# Designing a minibinder against FliW

The target is the flagellar assembly protein FliW from Microcella daejeonensis.

Target sequence: MTMTAPASTAPALPERVALRFTSPLLGLPGATAYDLVVVPDGVGLFSLESGGTRLFLVDPVHYVDDYRPRLTAEQRAAIGIDTDADALLLVVVAPDVDGPTANLLAPIVIAGDGRASQVLLDDQEMPVRAPLRPSVSG

Starting binder sequence: MTREERIASVQERFAEFLNKQADVLDDMFEGKDAKEKYRAIYKEFWDSLSPEDREITAKYRKAYGIPQ

The predicted pose of the binder on its target:
């Protein structure tokens, strides 16, 4: 029983947002245009979609304790933001034998105008398979 | 084949693998037991890679949290 929260009521994000990546995602062929799609039954859960490619992303604030990534000035400049707080930061979800996990090493950062980039936080000792905590509080 | 063609071939297989991971996650989000499905897609992907392919994909696998 993972991520069975009620339908999303997050009014700040449209159900589907067009993103333009500054370069192709690591290891994937050519596409830089993706849709970020809210998953209606999840809390802070999204799919990232382009043609035949589909990935799951989460807002780590709901699922991971003490995740405080820092962007370099170059990483901020690539998507045209001045401060880290100007980006929406989402992490890629991958399965593991015991359930879904978050990759905290290579988040996707998204500017308000839809520019996006996948960044590697190599110098911050980030786990690549952090267990997702339960989404319920208390 | 050229190095560029080899890289492109590996990238296509990697993209296919990530889509299969998304299918496994669909099951997990629905509360289904997906252990055998996860093991099968990982074994299929890993076994499809030559040693050179494994070198090419090492950074990609790290970026997506995929075990070696």
């Amino acid at each position: 029983m993972t991520m069975t929260a009620p339908a999303s009521t997050a009014p700040a994000l449209p159900e589907r947002v067009a993103l333009r990546f500054t370069s192709p995602l690591l290891g994937l062929p050519g596409a830089t245009a993706y849709d970020l799609v809210v998953v209606p039954d999840g809390v802070g859960l999204f799919s990232l979609e382009s043609g035949g490619t589909r990935l799951f992303l989460v807002d780590p604030v709901h699922y991971v304790d003490d995740y405080r990534p820092r962007l370099t000035a170059e990483q901020r400049a690539a998507i045209g933001i001045d401060t880290d707080a100007d980006a929406l930061l989402l992490v890629v979800v991958a399965p593991d034998v015991d359930g879904p996990t978050a990759n905290l090493l290579a988040p996707i950062v998204i500017a308000g105008d839809g520019r996006a980039s996948q960044v590697l936080l190599d110098d911050q000792e980030m786990p690549v398979r952090a267990p997702l905590r339960p989404s319920v509080s208390g | 084949m050229t190095r560029e063609e080899r890289i492109a071939s590996v990238q296509e297989r990697f993209a296919e693998f990530l889509n299969k991971q998304a299918d496994v996650l669909d099951d997990m989000f629905e509360g289904k037991d997906a252990k055998e499905k996860y093991r099968a897609i990982y074994k299929e992907f890993w076994d499809s890679l030559s040693p050179e392919d494994r070198e090419i994909t090492a950074k990609y696998r790290k970026a997506y949290g995929i075990p070696q």

All structures and binding effects described here are predicted by computation, not measured in a laboratory.

## Contacts along helices 1 and 3

Q: Ala15, on the binder's first helix, only grazes the target's Leu28 and Pro29. What does A15F do?

A: Predicted binding is about the same, so the starting design remains the running best. The ring meets target Leu28, Gly52 and Thr53, but binder Gln11 and Phe14 lose contact with Leu28. The added bulk may simply trade one contact for another.

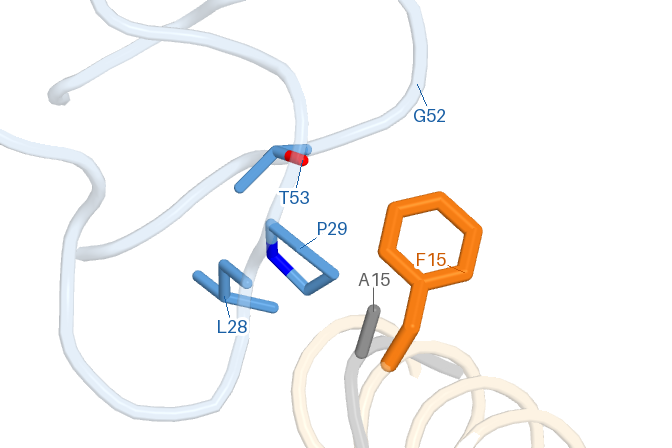
A15F beside target Leu28, Pro29, Gly52 and Thr53, with the old side chain in gray, the new one in orange and target residues in blue. Dashes in these pictures mark polar contacts in a single prediction; some don't hold up in repeat predictions, and the text doesn't count them.

Q: Binder Phe29, further along helix 1, rests against target Leu45, Phe56 and Pro100. How does F29I compare?

A: It ranks about level and is not kept. Isoleucine still reaches Leu45 and Phe56, though not Pro100, so a smaller hydrophobic side chain seems enough for this nonpolar patch.

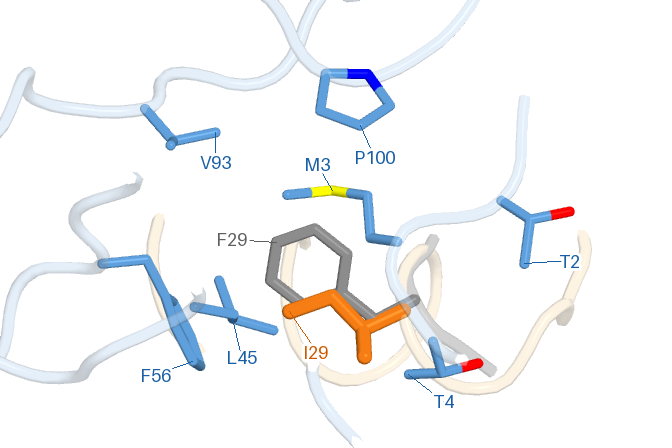
F29I with target Leu45, Phe56, Val93 and Pro100.

Q: On binder helix 3, Lys62 lies against target Leu105 and hydrogen-bonds through its backbone to Asn103. What follows from K62R?

A: The mutation is predicted to strengthen binding and enters the running best. Arginine keeps both contacts and adds a salt bridge to target Asp122, although binder Ala63 loses its backbone bond to Asn103. Lysine also reached Asp122 in the A15F model, but arginine's longer reach and broad charged group probably make the pairing more dependable.

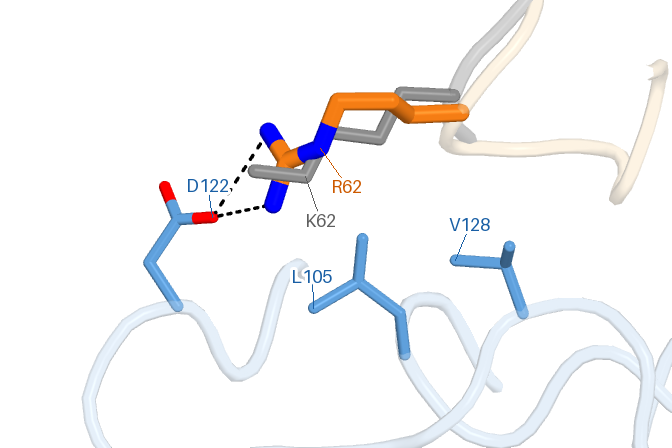
K62R near target Leu105, Asp122 and Val128.

Q: Gln21, in the middle of binder helix 1, touches target Pro95. What is the effect of Q21K?

A: Predicted binding is weaker, and glutamine stays. Lysine hydrogen-bonds to the backbone of target Val93 and touches Ala94 and Pro95, so the new contacts do not explain the decline. One possibility is that this largely nonpolar stretch offers too little compensation for sheltering a charge.

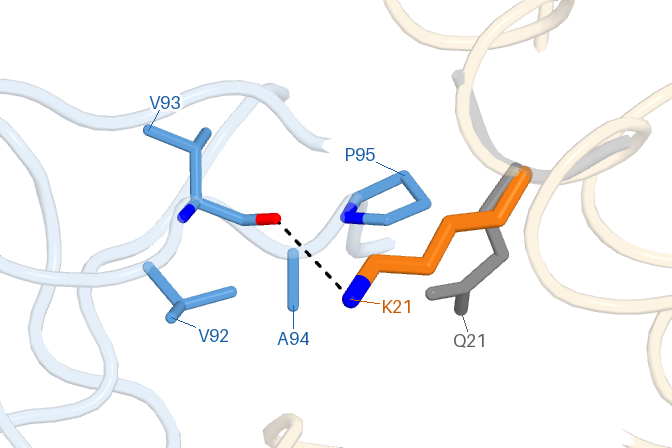
Q21K alongside target Val92, Val93, Ala94 and Pro95.

Q: With Arg62 now in the binder, Phe29 still contacts target Leu45, Phe56 and Pro100. How does F29I fare in this setting?

A: The ranking hardly moves, and Phe29 is retained. Isoleucine again holds Leu45 and Phe56 while giving up Pro100, which supports the idea that this site does not require a ring.

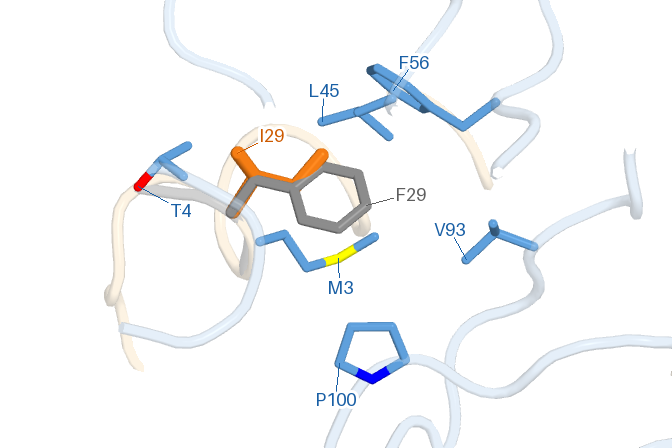
F29I in the Arg62 binder, with target Leu45, Phe56, Val93 and Pro100.

Q: Binder Ala15 still makes only glancing contact with target Leu28 and Pro29. What happens with A15E?

A: This design ranks better and becomes the running best. Glutamate lies along target Leu28 and hydrogen-bonds to Thr53, while binder Phe14 loses touch with Leu28. Phenylalanine reached both target residues without a predicted benefit, so the hydrogen bond is the likelier source of the gain.

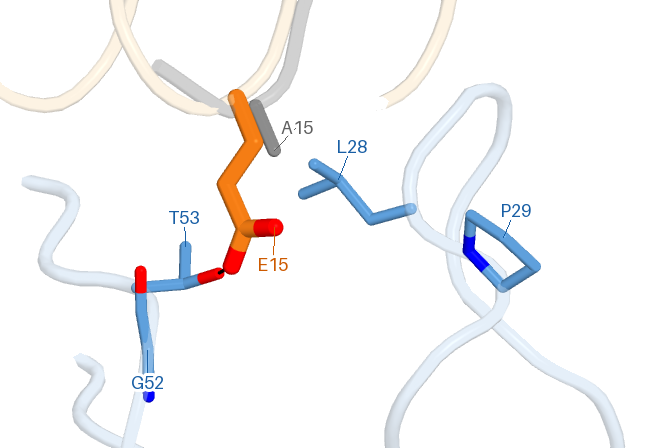
A15E among target Leu28, Pro29, Gly52 and Thr53.

## The tail loop and the middle of helix 1

Q: Binder Phe14 touches target Gly27. In the binder's tail loop, Gly65 skims target Ala94, Asn103, Val128 and Arg129, and Ile66 skims Arg129. What do F14Y, G65F and I66T do together?

A: Predicted binding is far weaker, and all three are discarded. Tyr14 and Thr66 contact what their predecessors did, and Phe65 meets target Ala94. Binder Pro67 loses target Arg129, and binder Arg39 loses target Val97. Replacing a flexible glycine with a large ring could distort the tail, but this trial cannot single out one mutation.

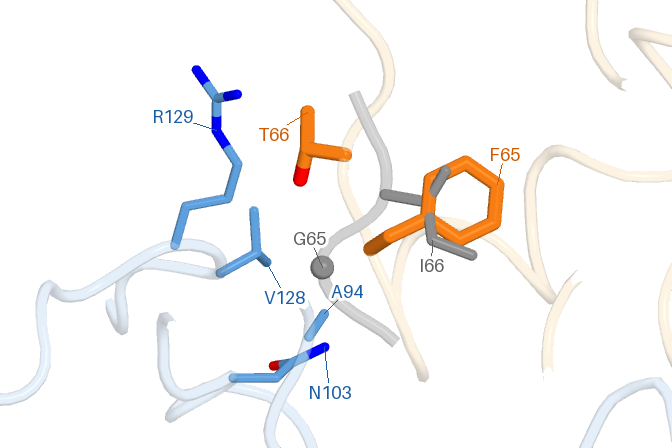
G65F and I66T near target Ala94, Asn103, Val128 and Arg129.

Q: Leu18 of binder helix 1 nestles against target Leu28 and Leu55. Does L18M change the prediction?

A: Not appreciably, so leucine stays. Methionine touches only Leu55, while binder Phe14 regains contact with Leu28. The two hydrophobic neighbors appear able to share the covering of this patch.

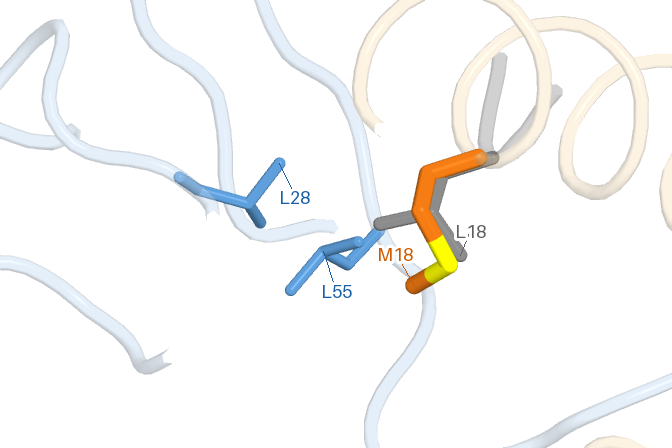
L18M with target Leu28 and Leu55.

Q: Binder Ala22 faces target Arg54 and Phe56. What comes of A22Y?

A: The variant ranks about the same and is set aside. Tyrosine keeps both contacts, reaches target Leu55 and hydrogen-bonds to Ser47. However, the salt bridge between binder Asp26 and target Arg54 disappears, which may cancel what the ring adds.

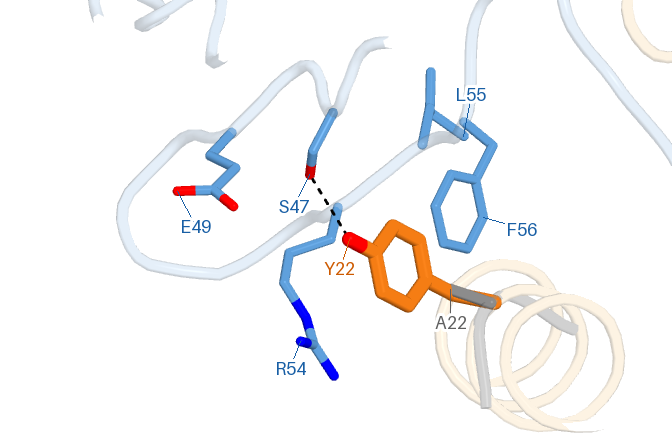
A22Y with target Ser47, Glu49, Arg54, Leu55 and Phe56.

Q: Binder Gln21 continues to rest on target Pro95. How does Q21F fare?

A: It ranks far worse and is dropped. The variant cannot be placed reliably on the target, so there are no new contacts to interpret. Taken with Q21K, the result suggests a site that suits a neutral, flexible side chain and has trouble with either a positive charge or a rigid ring.

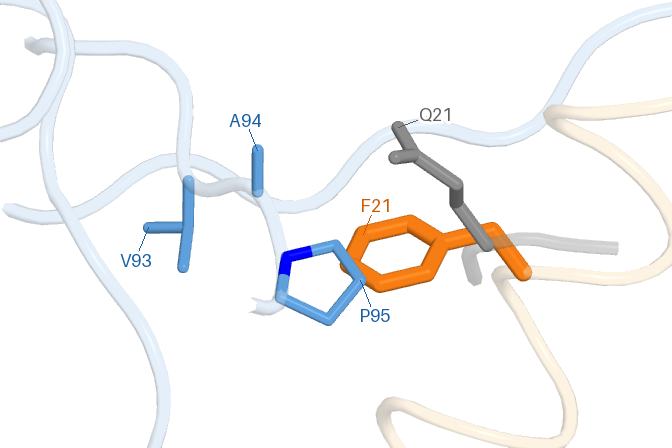
Q21F laid onto the earlier design's pose, beside target Val93, Ala94 and Pro95.

## Helices 2 and 3

Q: On binder helix 2, Lys35 leans against target Val97. What does K35N do?

A: It leaves predicted binding essentially unchanged and is not adopted. Asparagine still touches Val97 and adds a hydrogen bond to its backbone, but binder Tyr38 and Arg39 both lose contact with that valine. The gain and the losses plausibly balance.

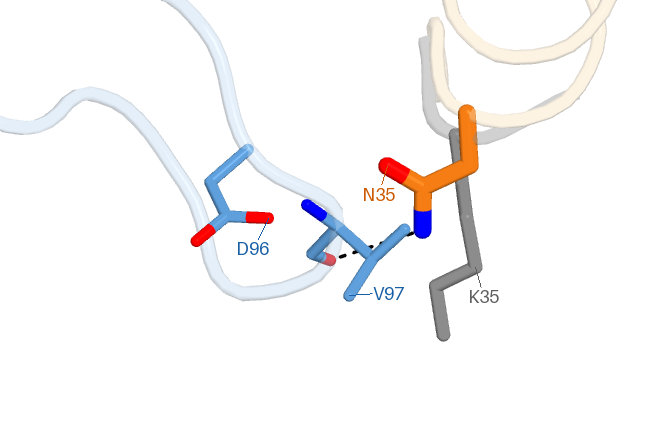
K35N next to target Asp96 and Val97.

Q: Tyr60 of binder helix 3 covers target Leu26 and Gly27. What is the result of Y60L?

A: The change is predicted to weaken binding, so tyrosine remains. Leucine touches the same two residues, but binder Phe14 loses Gly27 and binder Ala63 loses Leu26. The broad ring may help seat this target loop against both helices in a way that leucine cannot.

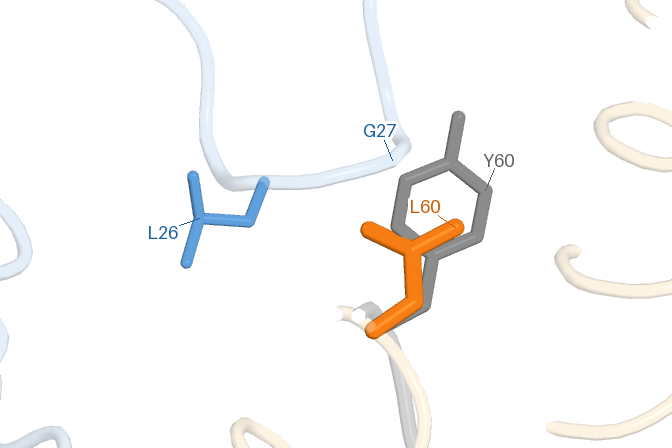
Y60L against target Leu26 and Gly27.

## Around binder positions 14 and 62

Q: Binder Gln11 touches target Pro29, and binder Asn19 hydrogen-bonds to the backbone of target Gly52 and Arg54. Binder Arg62 engages target Asn103, Leu105 and Asp122. How do Q11Y, N19E and R62H fare together?

A: The combination ranks far worse, and none of it is kept. Tyr11 adds contact with target Gly27. Glu19 touches Gly52 but forms neither hydrogen bond, and His62 trades all of arginine's partners for target Val128. Losing polar anchors on two helices is a likely cause, though the share of each mutation is unknown.

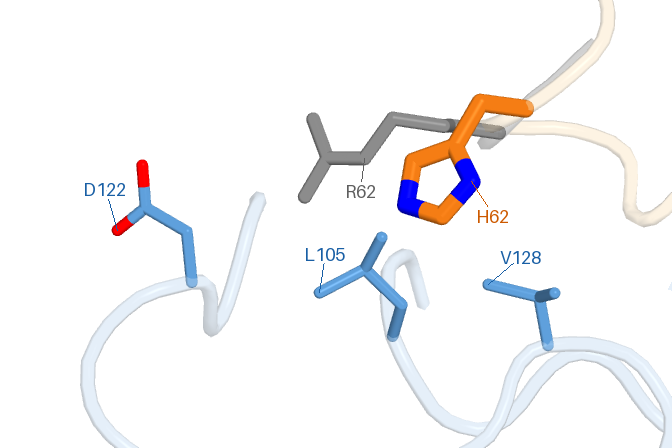
R62H near target Leu105, Asp122 and Val128.

Q: Binder Phe14 touches target Gly27, while Thr57 and Lys59 on binder helix 3 have no lasting contact with the target. What do F14L, T57S and K59P do as a set?

A: Predicted binding is stronger, and all three join the running best. Leu14 reaches target Leu28 as well as Gly27, Ser57 stays clear of the target, and Pro59 just brushes Leu26. A better fit at position 14 or a subtle reshaping of helix 3 could be responsible, but the trial does not separate them.

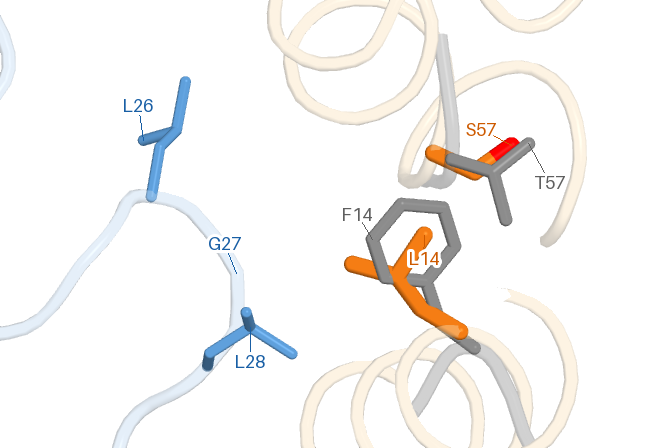
F14L and T57S, with target Leu26, Gly27 and Leu28.

Q: Binder Arg62 bonds to target Asn103 through its backbone, lies against Leu105 and pairs with Asp122. What does R62F do on its own?

A: Predicted binding weakens, so arginine is retained. Phenylalanine keeps the Asn103 and Leu105 contacts and adds target Val128, and binder Ala63 gains backbone hydrogen bonds. The salt bridge is gone, however. In line with the lysine and histidine variants, steady charge pairing with Asp122 seems to be worth more than extra nonpolar contact.

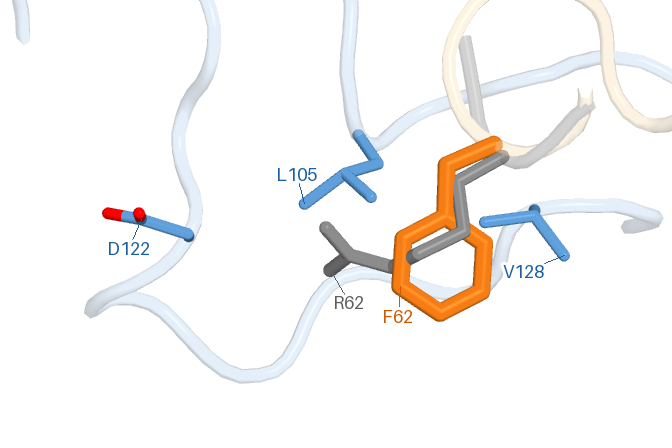
R62F near target Leu105, Asp122 and Val128.

Q: Binder Leu14 sits against target Gly27 and Leu28. How does L14N compare?

A: The two rank about equally, and leucine stays. Asparagine hydrogen-bonds to the backbone of Gly27, while binder Gln11 picks up the contact with Leu28. Position 14 apparently need not be hydrophobic, which cautions against crediting the earlier three-mutation gain to leucine's contact with Leu28.

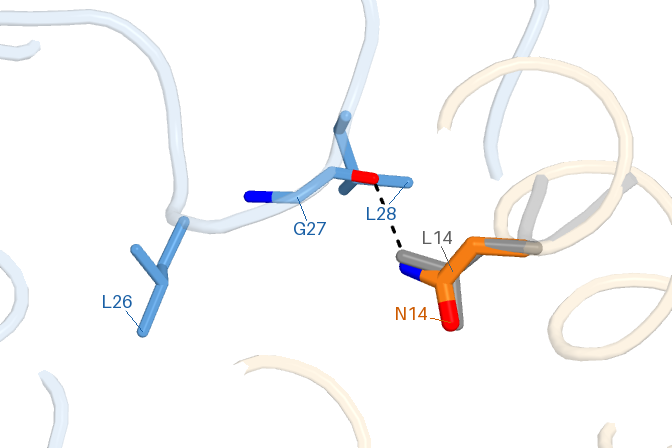
L14N beside target Leu26, Gly27 and Leu28.

## The interface as a whole

The best design overall carries F14L, A15E, T57S, K59P and K62R. Its predicted binding is far stronger than that of the starting design, and its interface is modelled with confidence.

Final binder sequence: MTREERIASVQERLEEFLNKQADVLDDMFEGKDAKEKYRAIYKEFWDSLSPEDREISAPYRRAYGIPQ

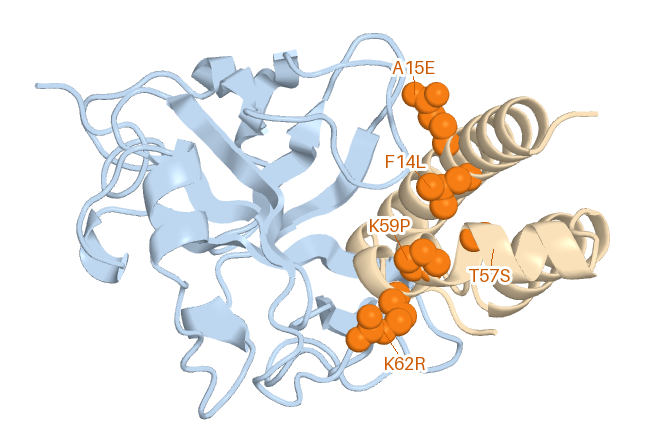
The final complex, with the target in pale blue, the binder in pale orange and the side chains that differ from the start as orange spheres.

The predictions favor a hydrophobic center on binder helix 1. Leu18 covers target Leu28 and Leu55, while Leu25, Met28 and Phe29 spread over the surface around target Phe56, Pro95 and Pro100. Methionine is tolerated at position 18 and isoleucine at 29, whereas 25 and 28 were never varied. On helix 3, tyrosine is preferred to leucine at position 60, over target Leu26 and Gly27.

Around that center, the models favor well-matched polar groups: binder Glu15 for target Thr53, and binder Arg62 for target Asp122. Binder Asn19 bonds to the target backbone, and binder Asp23 and Asp26 pair with target Arg54, though none of these three was changed alone. Binder position 14 accepts leucine or asparagine, and position 35 lysine or asparagine.

The predictions argue against lysine or phenylalanine in place of binder Gln21, against giving up the charge at position 62 and, less certainly, against a bulky residue at Gly65. Rings at positions 15 and 22 add contacts without a predicted gain, so a larger side chain should be judged by what its neighbors lose as well as by what it touches.